Designing a nanobody against a 6-phosphogluconate dehydrogenase domain

The nanobody covered a patch of short helices, strand residues and connecting loops on its target, a 6-phosphogluconate dehydrogenase NADP-binding domain-containing protein from a Gammaproteobacteria bacterium. Every structure and binding effect described here was computed rather than measured.

Target sequence: MSTVAFIGLGIMGEPMARNLLKGGHIVRAFDVRTSAMEAISSKGAVLATSPANAAVDAEFIFTMLPSGKEVNQAVFGENGFAQSMTENSLFIDTSTILPADTDEISAKLAAKGLKMMDAPVGRLAQNAIEGTLLFMVGGLESDLENVRPLLNLLGDEIVHCGAVGMGAR

Starting nanobody: QVQLQESGGGLVQAGGSLRLSCAASGSISRAIQVGWYRQAPGKQREFVAISDSTNALYAGSVKGRFTISRDNAKNTVYLQMNSLEPEDTAVYYCNVFYSTRAYWGQGTQVTVSA

Backbone model:
């Protein structure tokens, strides 16, 4: 059982968060749309007031957001979750964003002694519901092994593409 | 381990106000989040309001009418409910989240008559 922050509850993120809940994990959920948060609340998620609030004492922080702008805002914006991360936190960005955006976010986090992985998803919304996504992962192998039990709830194929940013390619 | 006790519910006419209180047996200043949820007959429990030390969020149906607050010295969470509507009729539950554990109260009934 892990404590997981999940930021972004759209067509892909919401079923992913549900699958983590079904796996017996504590999910702290946030989306800027209150309707999305209302929907996941009935499934057992513990709602959060902001990305920073969601990430307090979280072992893993997932994002599933539309672009690098939204990811950057969730990490570094007002009430962004970087301020709540510790050396024991791992940020996993499952969004599909430009490699340059991943590189910038990764560099800023590294300057603060904080860690991330990129894990963009393949396949469609039905696969998010079924837990059969494809993950293309950039990050340290040890970090991948730590998060693999969670990724196995979300997908059935994990490809380790190299260092942080290599999954985006 | 933390006990939560709601009070302040009751019968009120539409347009009226109520203030719910939730007394905690432990410190709420250490809570990551406090909140109020409600469950109407035949419905799932739904989010009403949540708050941390800085921000509060409200369900769309109550925004502008309800206000969540807390008094850390009294270990008490409040929900001020104004302009009540019959649709607000429900059992209201207090919630407090610490690190890895959520605590819930037993609920207090709010009934809004037309």
């Amino acid at each position: 059982m892990s404590t997981v922050a999940f930021i972004g509850l759209g067509i892909m993120g919401e079923p992913m968060a549900r699958n983590l809940l079904k796996g017996g994990h504590i999910v702290r959920a946030f989306d800027v749309r209150t309707s999305a948060m209302e929907a996941i609340s009935s499934k057992g998620a513990v709602l959060a007031t902001s990305p920073a609030n969601a990430a307090v004492d979280a072992e893993f922080i997932f994002t599933m957001l539309p672009s690098g702008k939204e990811v950057n805002q969730a990490v570094f914006g007002e009430n962004g979750f970087a301020q709540s991360m510790t050396e024991n936190s791992l940020f996993i960005d499952t969004s599909t964003i430009l490699p340059a955006d991943t590189d910038e976010i990764s560099a800023k986090l590294a300057a603060k002694g904080l860690k991330m992985m990129d894990a963009p998803v393949g396949r469609l919304a039905q696969n998010a519901i079924e837990g059969t996504l494809l993950f293309m992962v950039g990050g340290l192998e040890s970090d991948l092994e730590n998060v693999r039990p969670l990724l196995n709830l979300l997908g059935d194929e994990i490809v380790h593409c190299g260092a942080v940013g290599m999954g985006a390619r | 381990q933390v006990q939560l006790q709601e009070s302040g519910g009751g019968l009120v006419q539409a347009g009226g106000s109520l203030r719910l209180s939730c007394a905690a047996s432990g410190s709420i200043s250490r809570a990551i989040q406090v909140g109020w949820y409600r469950q109407a007959p035949g419905k799932q429990r739904e989010f009403v309001a949540i708050s941390d030390s800085t921000n509060a969020l409200y369900a769309g149906s109550v925004k502008g009418r309800f206000t969540i607050s807390r008094d850390n010295a009294k270990n008490t969470v409040y929900l001020q409910m104004n302009s009540l509507e019959p649709e607000d009729t429900a059992v209201y539950y207090c919630n407090v989240f610490y690190s890895t554990r959520a605590y819930w109260g037993q609920g207090t009934q709010v009934t809004v008559s037309a």

Numbering is sequential along each chain, not by an antibody scheme. Every change was made in the binder and compared with the current lead, initially the starting nanobody.

The first step was Ala102Gln, in CDR3, where the alanine had no steady target contact. It was predicted to be advantageous and gave a new lead. The glutamine packed against target Val46, its longer side chain probably spanning a gap that a methyl group could not.

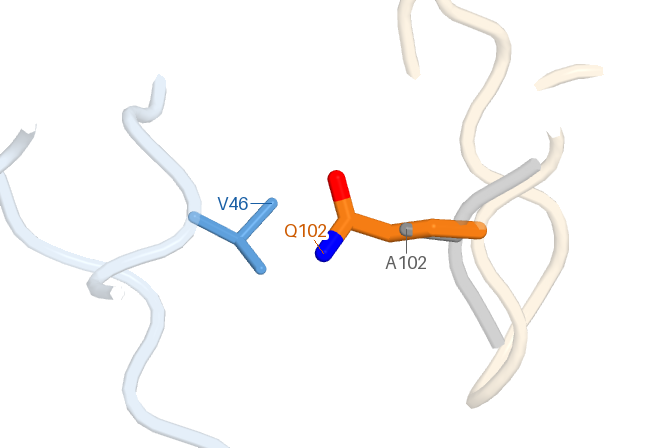
Ala102Gln beside target Val46, with the old side chain gray, the new one orange and target residues blue. These views use one predicted model apiece and draw its polar contacts as dashes; the text counts only contacts that most of the models share.

Thr100Gln replaced a CDR3 residue that grazed target Thr3 and Ile26. The change was predicted to be tolerated, and the lead stayed. Glutamine hydrogen-bonded to the backbone of target Asp57, but an exposed bond may barely repay the loss of bonds to water.

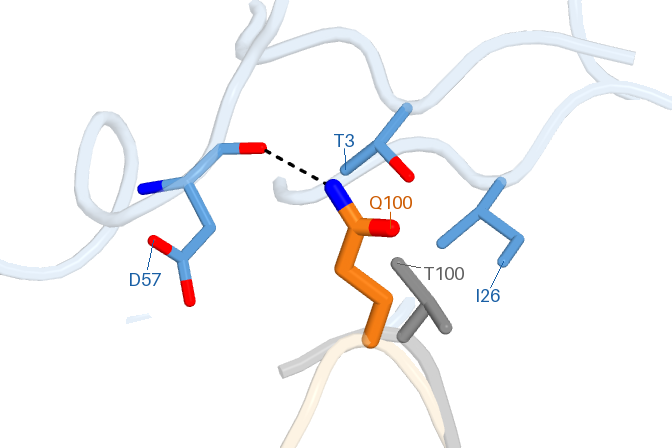
Thr100Gln with target Thr3, Ile26 and Asp57.

Next came Tyr58Asn, in CDR2, where the tyrosine only brushed target Thr34. Predictions showed it to be tolerated, without displacing the lead. Asparagine brushed the same residue, suggesting that the ring had contributed little.

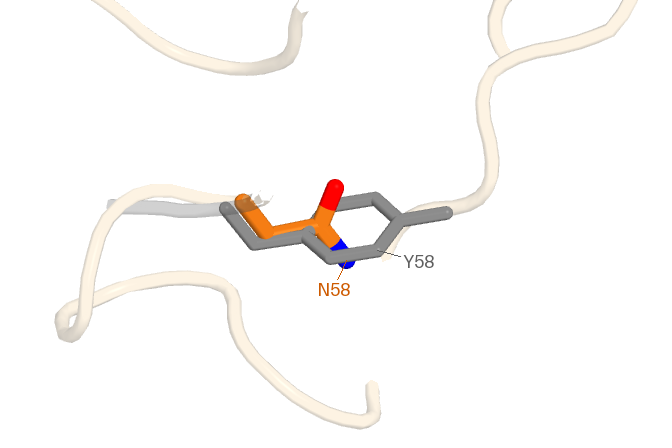
Tyr58Asn, with no target residue close enough to draw.

Gln33Tyr/Leu57Asn altered CDR1 and CDR2 together. The glutamine had hydrogen-bonded to target Arg28 and the backbone of Leu47, while the leucine packed on target Thr49. The pair was predicted to be severely damaging and was dropped. No reliable pose emerged. A ring crowding a polar site or the loss of leucine's packing could have been responsible.

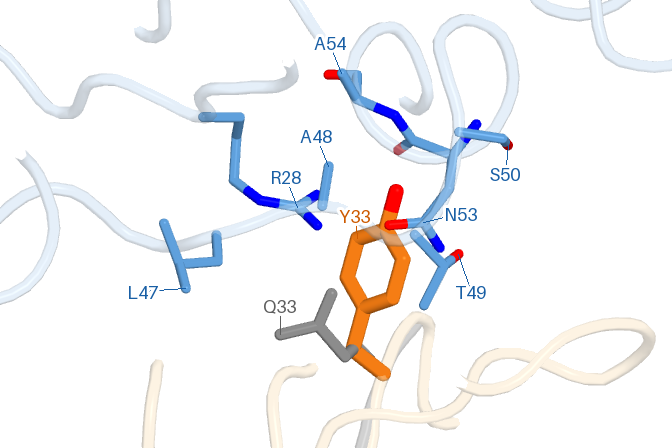
Gln33Tyr overlaid on the lead's pose, near target Arg28, Leu47, Thr49 and Asn53.

Asp52Asn changed a CDR2 residue that both hydrogen-bonded to and packed against target Thr49. This step was rejected, being predicted to be highly damaging. The binder could no longer be placed with confidence. Asparagine is about the size of aspartate but is uncharged and swaps an acceptor oxygen for a donor group, so the site probably depended on the carboxylate.

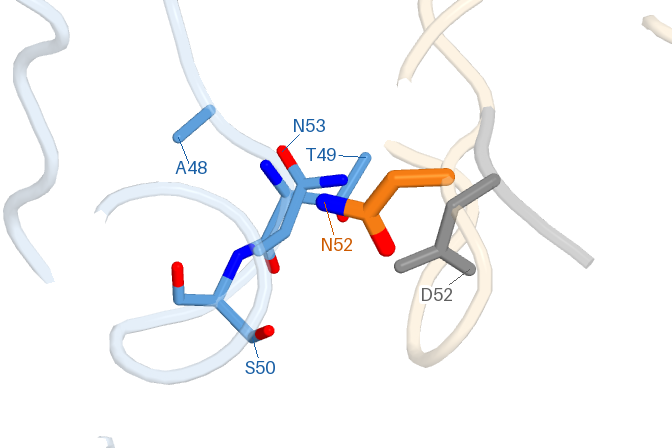
Asp52Asn overlaid on the lead's pose, near target Ala48, Thr49, Ser50 and Asn53.

Asp52Asn/Ser99Arg combined that substitution with one in CDR3, where the serine lay in light contact with target Asp57. The combination was also predicted to be highly damaging and was discarded. Again there was no dependable pose. Asp52Asn alone had done as much, so little could be learned about the arginine.

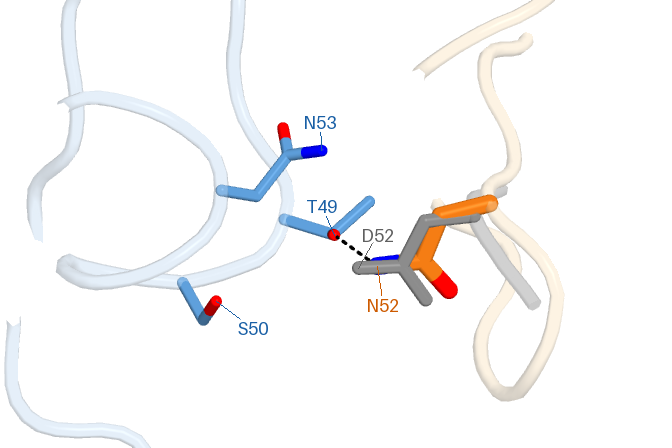
Asp52Asn with target Thr49, Ser50 and Asn53.

Tyr58Met returned to the tyrosine that skimmed target Thr34. Methionine was predicted to be tolerated, leaving the lead in place. It kept the same faint contact, as would suit a position on the rim of the interface.

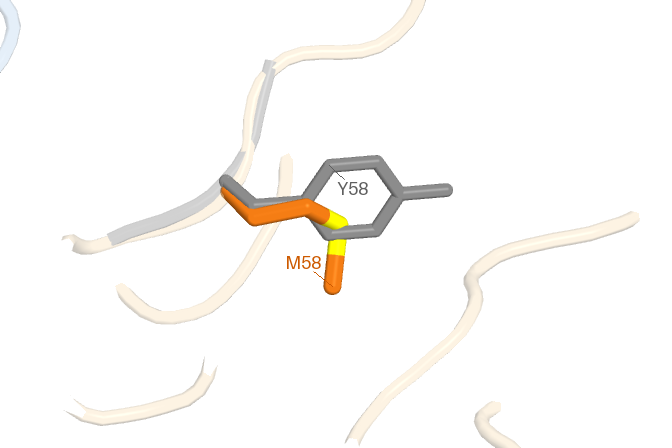
Tyr58Met, with no target residue within drawing range.

In Asn55Leu/Leu57Tyr, both in CDR2, the asparagine had grazed target Thr49, Ser50 and Asn79, and the leucine had packed on Thr49. Together they were predicted to be damaging and were not kept. Leu55 remained marginal, while Tyr57 hydrogen-bonded to the backbone of target Val32 and Thr34 and packed on Met37. Trading away the packing on Thr49 may have cost more than these contacts returned, though neither change was tested alone.

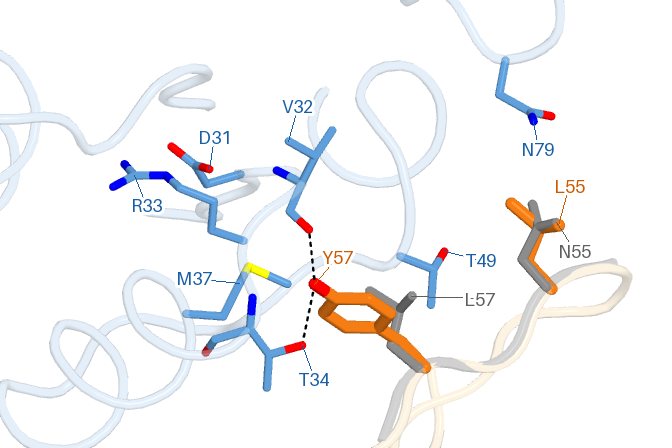
Asn55Leu/Leu57Tyr with target Val32, Thr34, Met37, Thr49 and Asn79.

Ile32Met/Ser99Arg followed. The CDR1 isoleucine packed on target Val56 and made a backbone hydrogen bond to Asn53, while the serine just reached target Asp57. The predicted effect was damaging, so the lead held. Methionine retained the isoleucine's contacts, and arginine formed no salt bridge with Asp57. The contacts did not explain the loss.

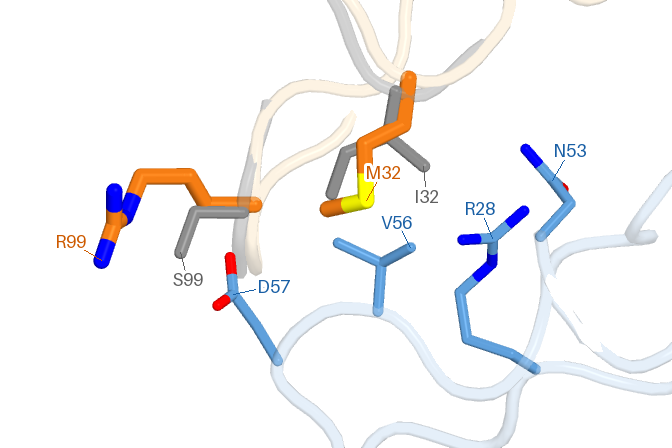
Ile32Met/Ser99Arg with target Arg28, Asn53, Val56 and Asp57.

Asn55Tyr/Ser99Gly replaced two lightly engaged residues, the first near target Thr49, Ser50 and Asn79 and the second near Asp57. Predictions marked the pair as strongly damaging, and it was set aside. Both new residues stayed peripheral, although binder framework residues Tyr37, Gln44 and Phe47 gained contacts with target Leu47, Ser42 and Ser41, respectively. Those gains left the outcome unexplained, though a bulky ring or a loosened CDR3 might have contributed.

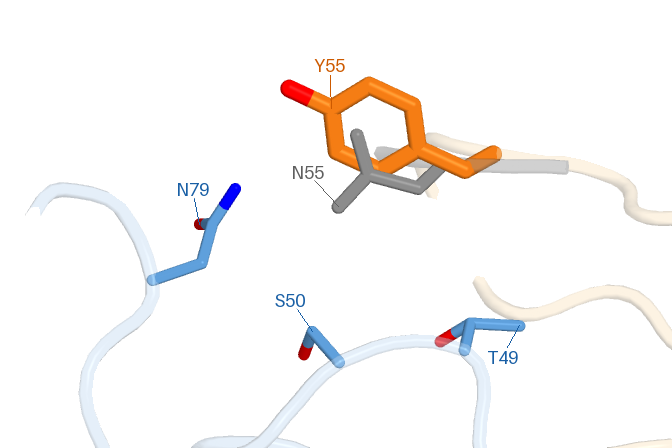
Asn55Tyr with target Thr49, Ser50 and Asn79.

Gln33Asn/Asn55Leu shortened the glutamine bonded to target Arg28 and the Leu47 backbone, and replaced the asparagine skimming Thr49, Ser50 and Asn79. This pair was predicted to be advantageous and became the current lead. Asn33 kept the bond to Leu47 and exchanged Arg28 for target Asn53, while Leu55 packed on Thr49. A better-fitting amide, added nonpolar contact or both may have helped. The result also suggested that Leu57Tyr had been the liability in the earlier pairing with Leu55.

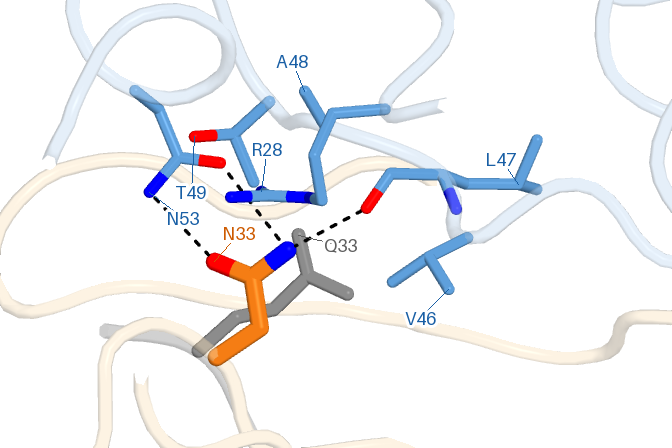
Gln33Asn with target Arg28, Leu47 and Asn53.

Asp52Trp/Tyr58Asn removed the aspartate bonded to target Thr49 and the tyrosine grazing Thr34. The variant was predicted to be severely damaging and went no further. Its pose was uncertain. Since Tyr58Asn had been tolerated earlier, suspicion fell on the tryptophan, which is bulky and, like asparagine, lacks a carboxylate.

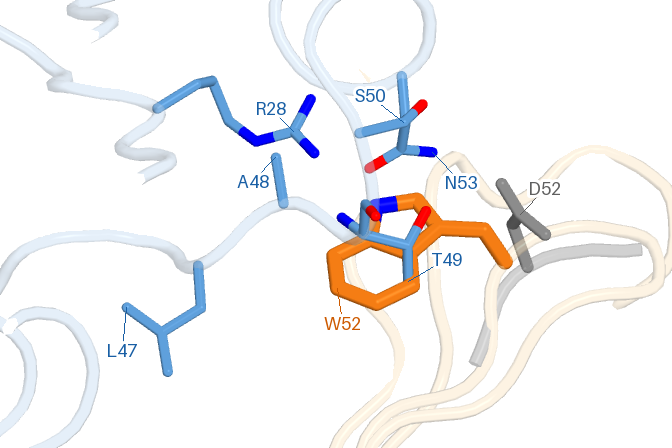
Asp52Trp overlaid on the lead's pose, near target Leu47, Thr49, Ser50 and Asn53.

Ile50Glu/Leu55Asp put acids into CDR2, where the isoleucine had packed on target Leu47, Ala48 and Thr49, and the leucine on Thr49. The lead was retained, as the pair was predicted to be highly damaging. The binder adopted a different pose, with Glu50 forming a salt bridge to target Arg18 and Asp55 making no lasting contact. Burying charge against the original, uncharged patch was probably too costly.

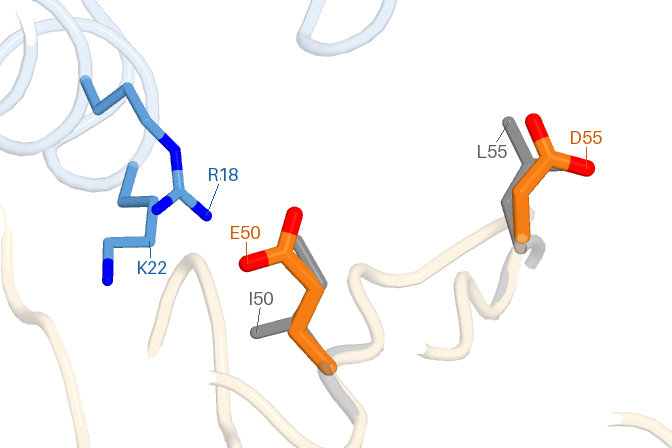
Ile50Glu/Leu55Asp, with the earlier binder overlaid on the variant's pose, near target Arg18 and Lys22.

Thr54Arg changed a CDR2 residue with no steady target contact. It was predicted to be tolerated but was not adopted. Arginine found no partner either and presumably faced solvent.

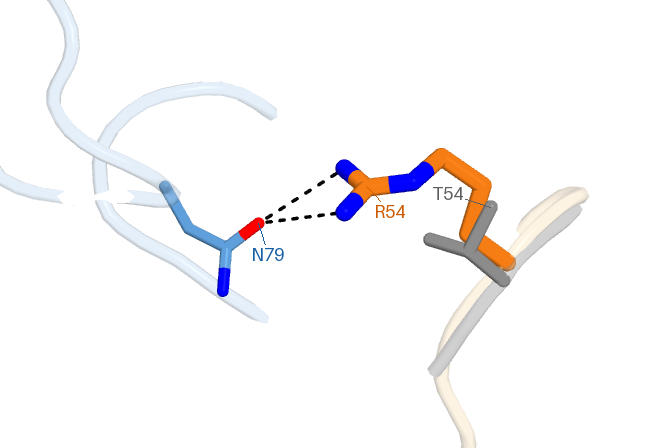
Thr54Arg near target Asn79.

Leu55Ile moved the branch point of a side chain resting on target Thr49. The swap was predicted to be tolerated, and the lead kept its leucine. Isoleucine packed on the same residue, so exact shape seemed unimportant here.

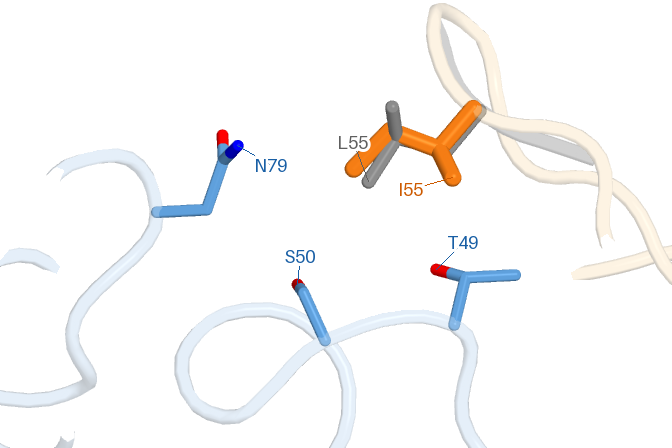
Leu55Ile with target Thr49, Ser50 and Asn79.

Ile32Leu/Tyr58Met altered the isoleucine touching target Asn53 and Val56 and the tyrosine brushing Thr34. Both together were predicted to be tolerated, with no change of lead. Leu32 still packed on Val56 but lost the backbone bond to Asn53, and Met58 remained marginal. Binder Asn33 switched from the target's Leu47 backbone to Arg28, so this polar network apparently had alternative arrangements of similar value.

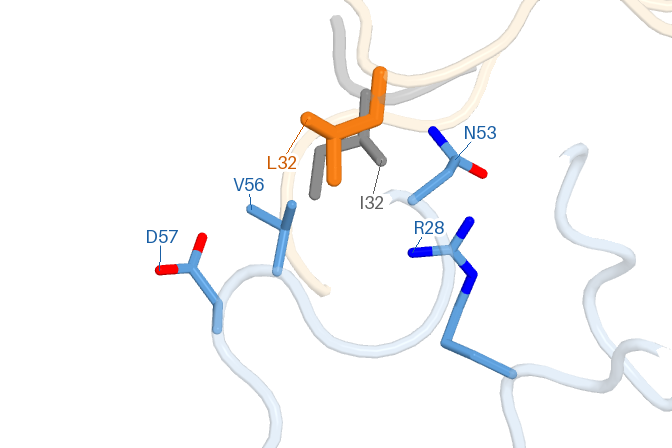
Ile32Leu with target Arg28, Asn53, Val56 and Asp57.

Ile50Phe/Tyr58Gly replaced the isoleucine lying on target Leu47, Ala48 and Thr49, along with the tyrosine near Thr34. A strongly damaging effect was predicted, and the variant was abandoned. No convincing pose was found. Phenylalanine may have been too large for the site, although glycine could also have destabilized CDR2.

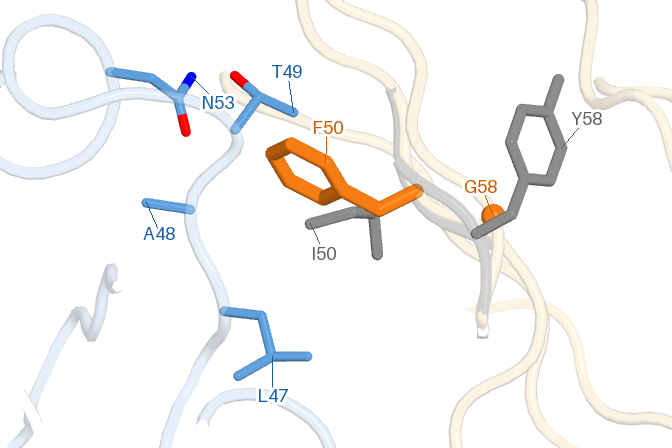
Ile50Phe/Tyr58Gly overlaid on the lead's pose, near target Leu47, Ala48, Thr49 and Asn53.

Leu55Gly/Phe97Tyr removed the side chain packed on target Thr49 and added a hydroxyl to a CDR3 ring touching target Ile26, Arg28 and Val46. The pair was predicted to be advantageous and took over as lead. Tyr97 kept the packing on Arg28 and Val46, while Gly55 made a backbone hydrogen bond to Thr49. Binder Thr54 also bonded to Thr49, and Asp52 gained a bond to its backbone and packing on Asn53, though binder Leu57 lost its packing on Thr49. Glycine may have let CDR2 settle closer, but its effect could not be separated from the tyrosine's.

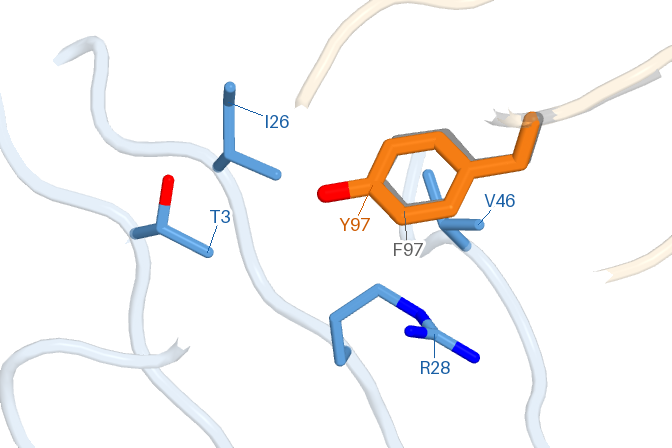
Phe97Tyr with target Thr3, Ile26, Arg28 and Val46.

That lead was the best design overall. It carried Gln33Asn/Asn55Gly/Phe97Tyr/Ala102Gln relative to the start and was predicted to bind far better, with a confidently modelled interface.

Final nanobody: QVQLQESGGGLVQAGGSLRLSCAASGSISRAINVGWYRQAPGKQREFVAISDSTGALYAGSVKGRFTISRDNAKNTVYLQMNSLEPEDTAVYYCNVYYSTRQYWGQGTQVTVSA

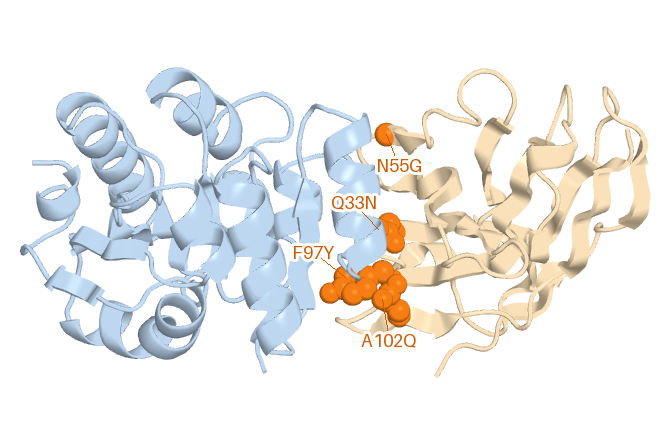
The final complex, with the target pale blue, the binder pale orange and side chains differing from the start as orange spheres.

The predictions favored a binder built around the target's loop from Val46 to Ser50, especially Thr49. That meant aspartate at binder position 52, the clearest requirement, and a medium-sized aliphatic side chain at 50. Glycine at 55 accompanied the best arrangement, with Thr54 bonding to target Thr49 and Ser50. Around this core, they favored a branched nonpolar residue at 32 against target Val56, a small amide at 33 toward the Leu47 backbone, an aromatic ring at 97 over Arg28 and Val46, and glutamine at 102 reaching Val46. Binder Phe47 and Gly60 held target Glu38, and Leu57 rested on Met37, while positions 58 and 100 accepted some variation.

The predictions argued against replacing Asp52 and, less certainly because the changes came in pairs, against charge or extra bulk at 50, tyrosine at 33 or 55, and replacing Leu57 or Ser99. Extra hydrogen bonds at the rim did not by themselves improve predicted binding.